The starting design is a 64-residue minibinder that lays its first strand along the edge of a sheet in its target, a metallopeptidase family protein from Bacillota. All structures and binding outcomes described here are computed, not measured.

Target sequence: MGAAEKEEPDPRPGAGRPLGEGRAMTFNRFVEAADRLASQIPEPLLEGLTGGIQVSREERQNPDDPPDVRILGEYITDPFLGAQIVLYHGSFRRLFAREPEEVWLEELAITLRHELRHHLETRAGLSDLDREDMEELQRLWDEWLAITEGAVDEEEGGEAGDPAKLEP

Starting design: MDLWDLLQDGRDATFTVAPRAELTPDGRVRRPPVERWRLRVRDEERVFPSFEALRAYLIELARR

The binder's Phe15, Val17 and Ala21 form backbone hydrogen bonds with the target's Thr77, Tyr75 and Arg70. Beside this strand pairing, the binder's Leu3, Trp4, Phe15, Phe51 and Leu58 gather around target Leu126. Elsewhere, binder Glu35 hydrogen-bonds to target His114 and His118, while the binder's Arg20, Arg36 and Arg38 meet an acidic target loop carrying Asp64 and Asp65.

Each round makes replacements in the reference, the best design so far, and is judged against it. The starting design is the first reference.

## Round 1: E35Y and W37Y

Consider E35Y with W37Y, a pair predicted to worsen binding greatly. In the reference, the binder's loop residue Glu35 bonds to target His114 and His118, and Trp37, on its third strand, rests against target His118 and Glu121. Tyrosine offers neither a compact carboxylate nor the broad face of tryptophan, so either replacement could spoil the fit to this target helix. The variant cannot be placed reliably, and the reference stays.

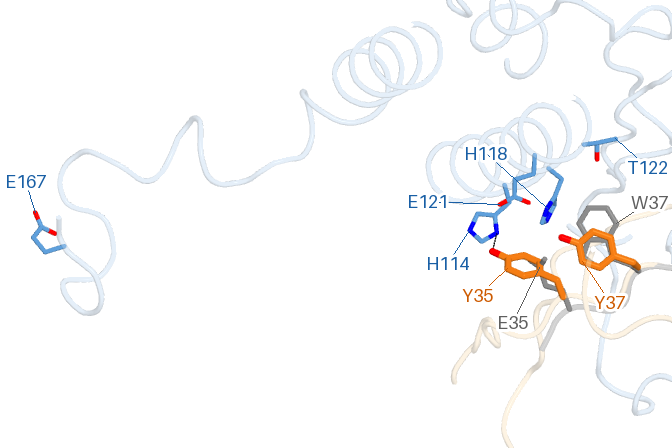
E35Y and W37Y near target His114, His118 and Glu121, with old side chains gray, new ones orange and target residues blue. Dashes in these pictures mark polar contacts in a single prediction; the text goes by what most predictions agree on, which may be fewer bonds.

## Round 2: F15L, E52D and R55Y

The complex with the F15L, E52D and R55Y variant is predicted to be far weaker than the reference complex. Binder Phe15 normally touches target Tyr75, Thr77, Thr122 and Leu126, a span that leucine may be too small to fill. On the binder's second helix, Arg55 bonds to the backbone of target Gly125, and Glu52 lies near target Glu121, whose negative charge aspartate also shares. With no dependable model of the new complex, the cause remains open.

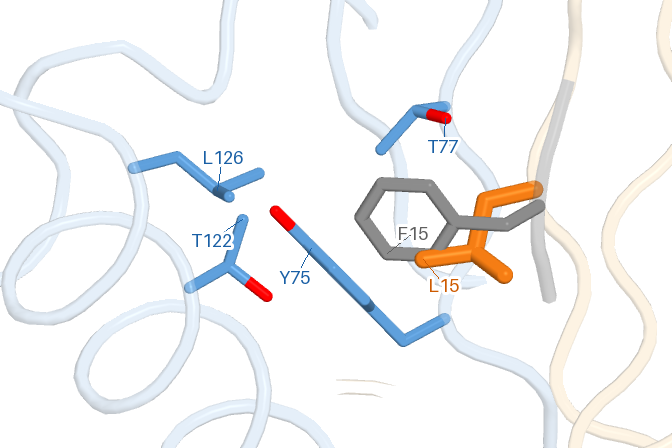
F15L, with the variant laid onto the reference pose, among target Tyr75, Thr77, Thr122 and Leu126.

## Round 3: L7I and T16S

The L7I and T16S variant is expected to gain affinity for the target. On the binder's first strand, Thr16 leans on target Ile76. Serine keeps that contact and adds a hydrogen bond to target Glu74, perhaps because its unbranched side chain can aim its hydroxyl more freely.

In the binder's first helix, Leu7 only grazes the target and Ile7 makes no lasting contact, though nearby Asp2 now settles against target Leu126. Neither replacement is tested alone, so the credit cannot be divided. Both are carried forward in the new reference.

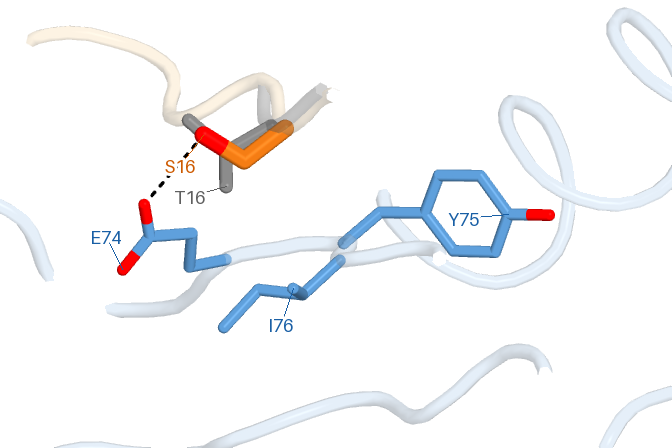
T16S beside target Glu74, Tyr75 and Ile76.

## Round 4: D2N, W4E and T24R

In the D2N, W4E and T24R variant, the binder's modelled hold on the target is much weaker. Binder Asp2 and Trp4 both cover target Leu126, and neither new residue stays in contact. Binder Gln8 and Trp37 also lose target Pro79 and Glu121, respectively. A charged glutamate seems a poor partner for an oily leucine. Binder position 24 has no persistent contact as threonine or arginine.

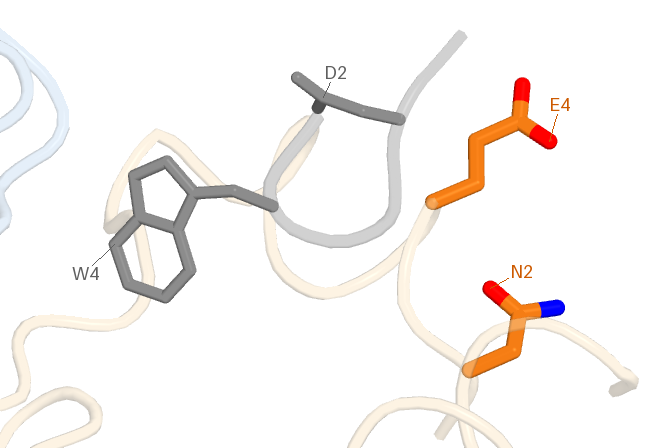
D2N and W4E, with the old binder laid onto the new pose and no target residue near enough to draw.

## Round 5: D2N and W4E

Following D2N and W4E, this time without T24R, predicted binding is again sharply reduced, so the drop does not require the arginine. Binder Asn2 only brushes target Leu126, and Glu4 and Leu58 are out of contact with it. The binder's Gln8 and Trp37 lose the same partners as before. A new contact between binder Ile7 and target Pro79 apparently cannot compensate.

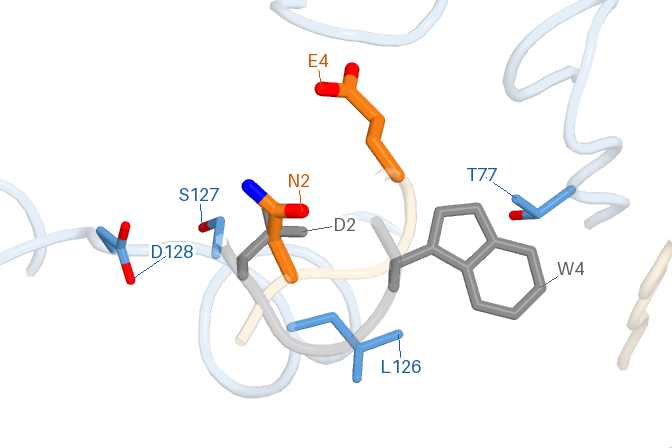
D2N and W4E near target Thr77, Leu126, Ser127 and Asp128.

## Round 6: W4E and P32V

What W4E with P32V does, basically, is leave predicted binding about where it was. Binder Glu4 again fails to reach target Leu126, and the binder's Asp2 and Gln8 lose their contacts too. However, Val32 in the binder's loop meets target Val69, where proline has no regular partner, and binder Pro19 gains a backbone hydrogen bond with target Leu72.

These gains may offset the missing tryptophan, or W4E may cost less while Asp2 is present. Either way, Trp4 is not indispensable in every setting. The reference is unchanged.

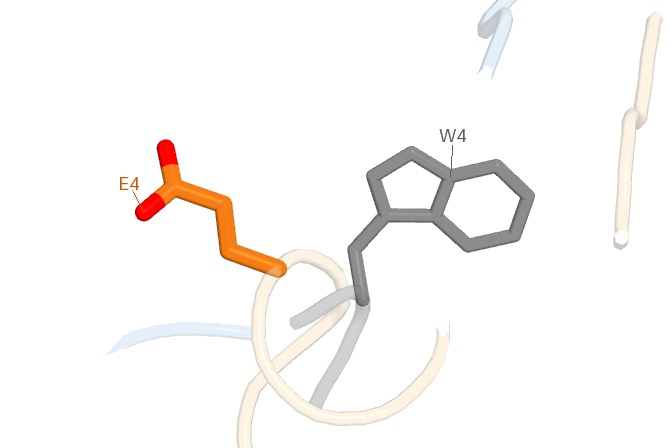
W4E, with the old binder laid onto the new pose and no target residue within drawing range.

## Round 7: A13E, S16R and R20L

Consider A13E, S16R and R20L, which together are computed to worsen binding severely. Binder Arg16 forms a salt bridge with target Glu74 but also approaches the positive charge of target Arg60. Binder Leu20 still touches target Val69, yet gives up arginine's salt bridge to target Asp65. Binder Glu13, in a loop, merely skims the surface around target Asp78. The lost bridge and the repulsion plausibly outweigh the new bridge.

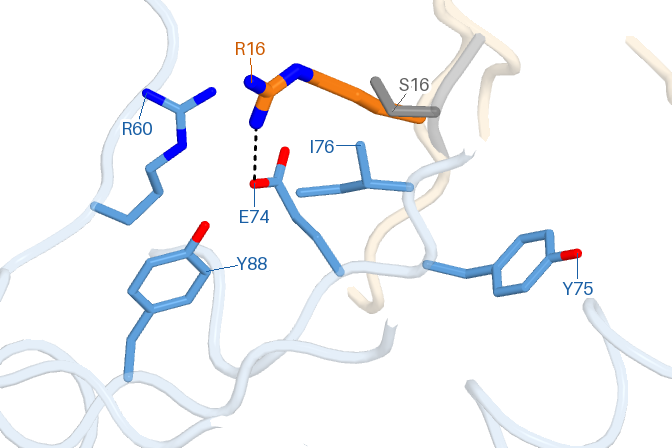
S16R with target Arg60, Glu74 and Ile76.

## Round 8: E35Q and R38V

The E35Q and R38V variant forms a complex predicted to be much less tight. Glutamine is about the size of glutamate, yet binder Gln35 loses the hydrogen bonds to target His114 and His118, which suggests that the charge matters. On the binder's third strand, Val38 gives up arginine's contact with target Asn62 and its salt bridge to target Asp64. Binder Arg36 also parts from target Asp65, so both polar patches suffer at once.

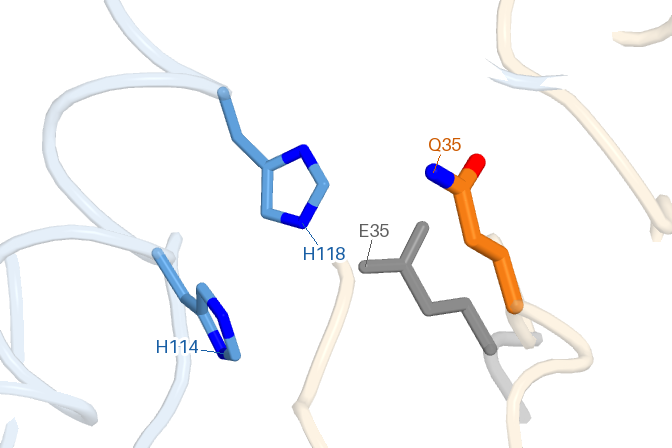
E35Q beside target His114 and His118.

## Round 9: L3V and T14Q

The L3V and T14Q variant is predicted to lose affinity. Binder Gln14 reaches further than threonine, touching target Ile76 and hydrogen-bonding to target Asp78. Binder Val3, however, lacks Leu3's backbone hydrogen bond to target Leu126, though it still touches that residue, and the binder's Asp2 and Gln8 shed contacts. Valine branches close to the backbone and suits helices less well than leucine, so it may unsettle the first helix.

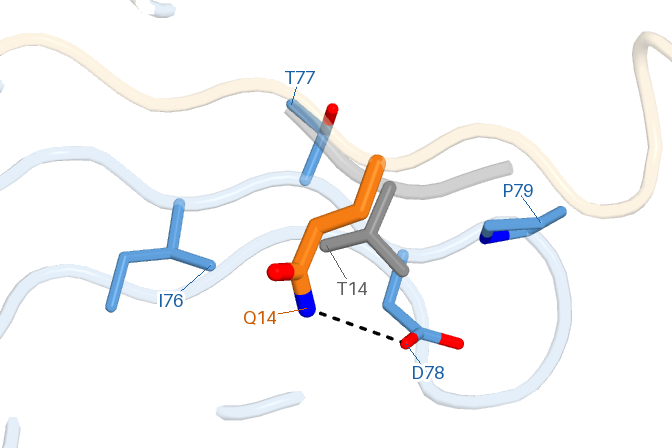
T14Q alongside target Ile76, Thr77, Asp78 and Pro79.

## Round 10: L3M, T14H and V17L

With L3M, T14H and V17L, the binder's computed grip is far weaker, and no trustworthy bound arrangement emerges. In the reference, binder Leu3 meets target Leu126 and binder Thr14 is peripheral. Binder Val17 pairs with the backbone of target Tyr75 and fits against that residue and target His118. A longer leucine might push the paired strands apart, although the other replacements could contribute.

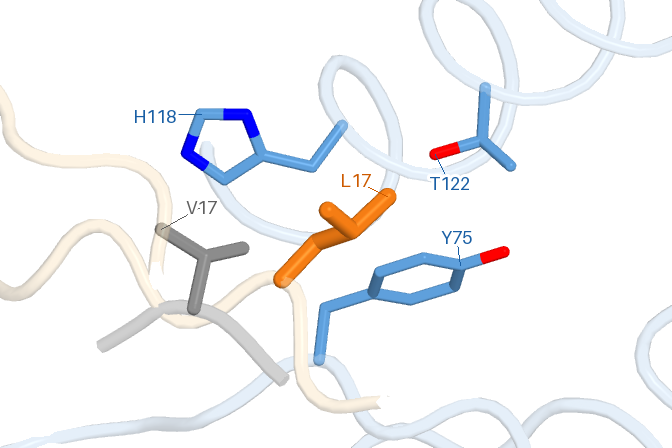
V17L, with the variant laid onto the reference pose, near target Tyr75, His118 and Thr122.

## Round 11: R20Y, R36Q and F51Y

Following R20Y, R36Q and F51Y, modelled binding falls steeply. The binder loses the positive charges through which Arg20 and Arg36 engage the target's acidic loop. F51Y also adds a hydroxyl to a ring nestled among target Glu121, Thr122, Gly125 and Leu126, where a polar group may be costly to bury. The variant's placement is too uncertain to confirm either explanation.

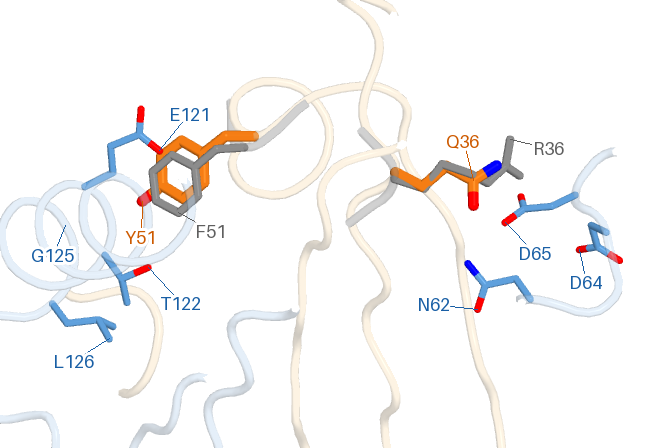
F51Y and R36Q with target residues including Asp64, Asp65, Thr122 and Leu126.

## Round 12: A21D and R31V

What A21D and R31V do is greatly reduce predicted binding. Binder Ala21 pairs with the backbone of target Arg70 and lies against target Leu72, a nonpolar neighbor likely to disfavor aspartate. In the binder's loop, valine cannot reproduce Arg31's salt bridge to target Glu107. Both readings rest on the reference, because the variant finds no convincing position on the target.

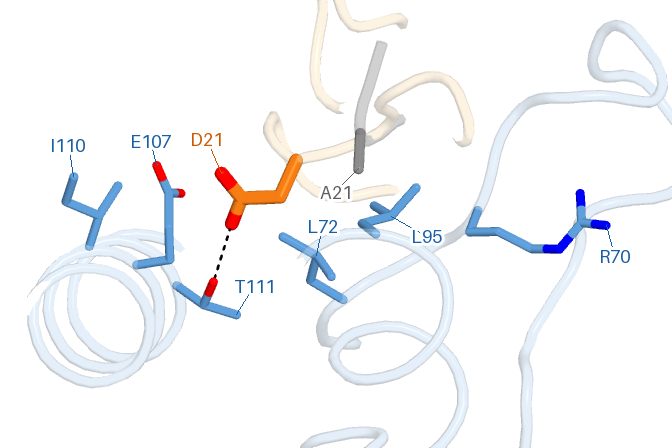
A21D with target residues including Arg70, Leu72 and Leu95.

## Round 13: R20H, R36S and L58I

Consider R20H, R36S and L58I, a set expected to weaken binding considerably. Binder His20 keeps target Val69 but offers target Asp65 a hydrogen bond in place of a salt bridge. Binder Ser36 no longer reaches target Asp64 or Asp65, and Ile58, on the binder's second helix, loses target Leu126. Although binder Trp4 and Arg31 gain contacts, the acidic loop may need longer, charged partners.

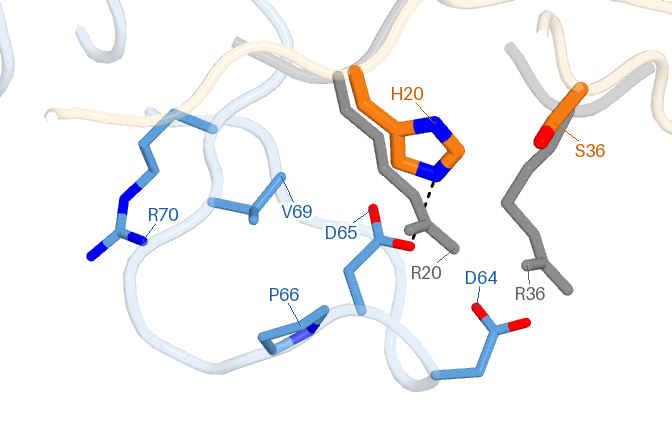
R20H and R36S near target Asp64, Asp65 and Val69.

## Round 14: D2R, S16R and E35Y

The complex with the D2R, S16R and E35Y variant is computed to be far looser, and its geometry is unresolved. D2R reverses a binder charge beside target Leu126 and Ser127. S16R again risks repulsion from target Arg60, and E35Y removes the carboxylate serving the target histidines. Both have appeared in other weakened variants, but always in company, so their separate costs are unknown.

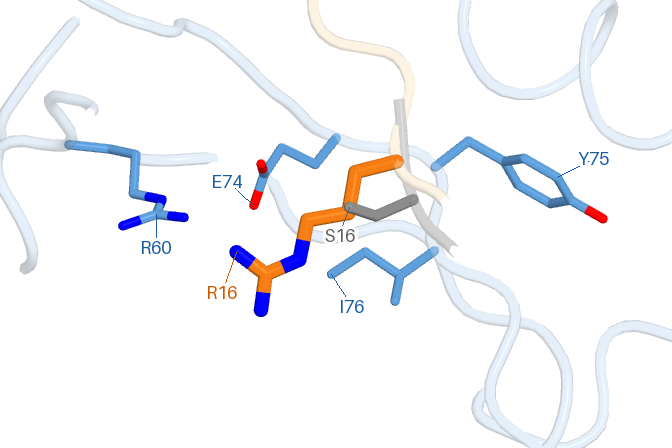
S16R near target Arg60, Glu74, Tyr75 and Ile76.

## Round 15: L3I and E35N

The L3I and E35N variant is expected to lose affinity. Binder Asn35 touches target His118, but this shorter, neutral side chain hydrogen-bonds to neither histidine. Binder Ile3, branched like valine, stays against target Leu126 while losing the backbone hydrogen bond. These losses echo rounds 8 and 9, and either could explain the decline.

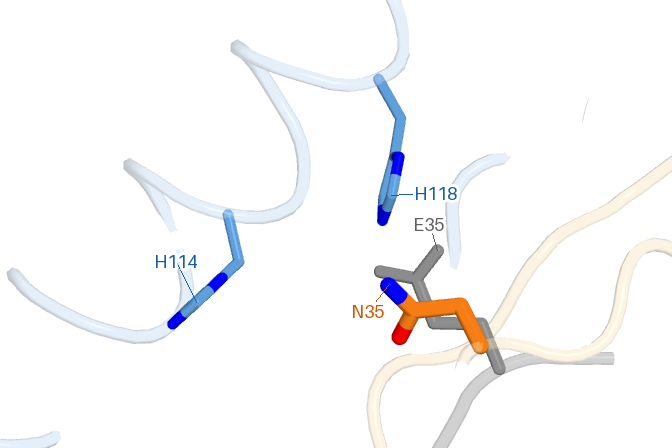
E35N next to target His114 and His118.

## Round 16: D2E and V17F

In the D2E and V17F variant, the predicted hold is much weaker. D2E keeps the charge and lengthens the side chain next to target Leu126 and Ser127. V17F is more drastic, putting a ring where binder Val17 fits against target Tyr75 and His118. Crowding would agree with round 10, but there is no reliable structure of the complex to show it.

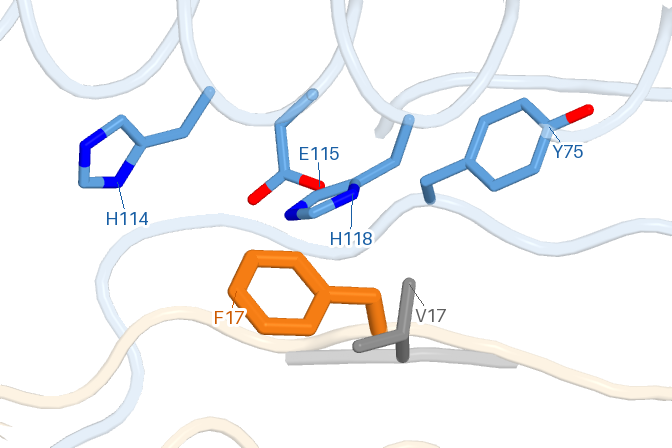
V17F among target Tyr75, His114, Glu115 and His118.

## Round 17: D2N, D12G and P19A

Following D2N, D12G and P19A, predicted binding is enhanced over the reference from round 3. Pro19, on the binder's first strand, rests on target His114, but proline has no backbone NH to donate. Ala19 keeps that contact, forms backbone hydrogen bonds with target Leu72 and Gly73, and bonds through its backbone to target Glu115. Binder Glu22 and Arg31 gain contacts with target Asp68 and Ile110, respectively, while binder Ser16 and Ala18 let go of target Glu74.

Binder Asn2 keeps aspartate's contacts, and Gly12 gives up only a glancing touch on target Pro79. Fuller strand pairing is therefore the likeliest explanation, though P19A is not tested alone. All three replacements are carried forward.

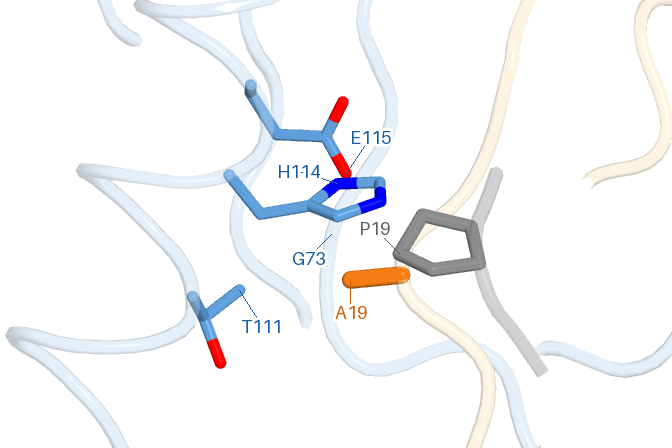
P19A with target Gly73, Thr111, His114 and Glu115.

The best design overall carries D2N, L7I, D12G, T16S and P19A, and is predicted to bind far better than the starting design, with a confidently modelled interface.

Final design: MNLWDLIQDGRGATFSVAARAELTPDGRVRRPPVERWRLRVRDEERVFPSFEALRAYLIELARR

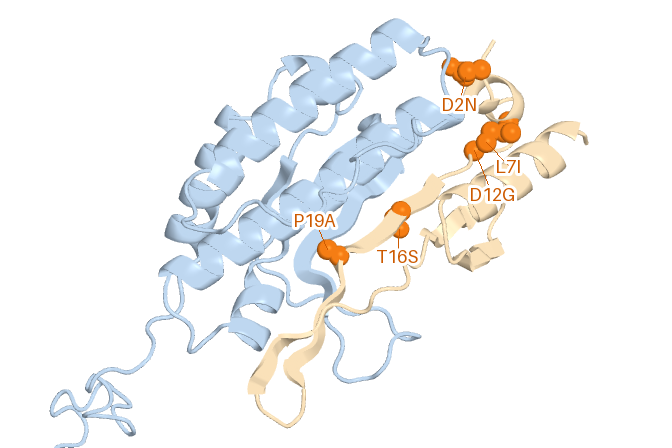
The whole final complex, with the target pale blue, the binder pale orange and the side chains that differ from the start shown as orange spheres.

Against this target, the predictions favor a binder strand that pairs with the sheet edge through positions 15, 17, 19 and 21. The preferred design has phenylalanine at 15, compact valine at 17, and alanine at 19 and 21, with a small serine at 16. Around target Leu126, the predictions favor nonpolar cover from the binder's Leu3, Phe15 and Phe51, along with Trp4, whose loss is tolerated in one combination. They also favor glutamate at binder position 35 for target His114 and His118, arginines at binder positions 20, 36 and 38 for the acidic loop, and binder Arg31 for target Glu107.

The binder changes to avoid appear to be extra bulk at 17, a charge at 21, arginine at 16, branching near the backbone at 3, and removal of the carboxylate at 35 or of the interface arginines. Because every round combines replacements, these preferences are inferences from the predictions, firmest where several variants agree.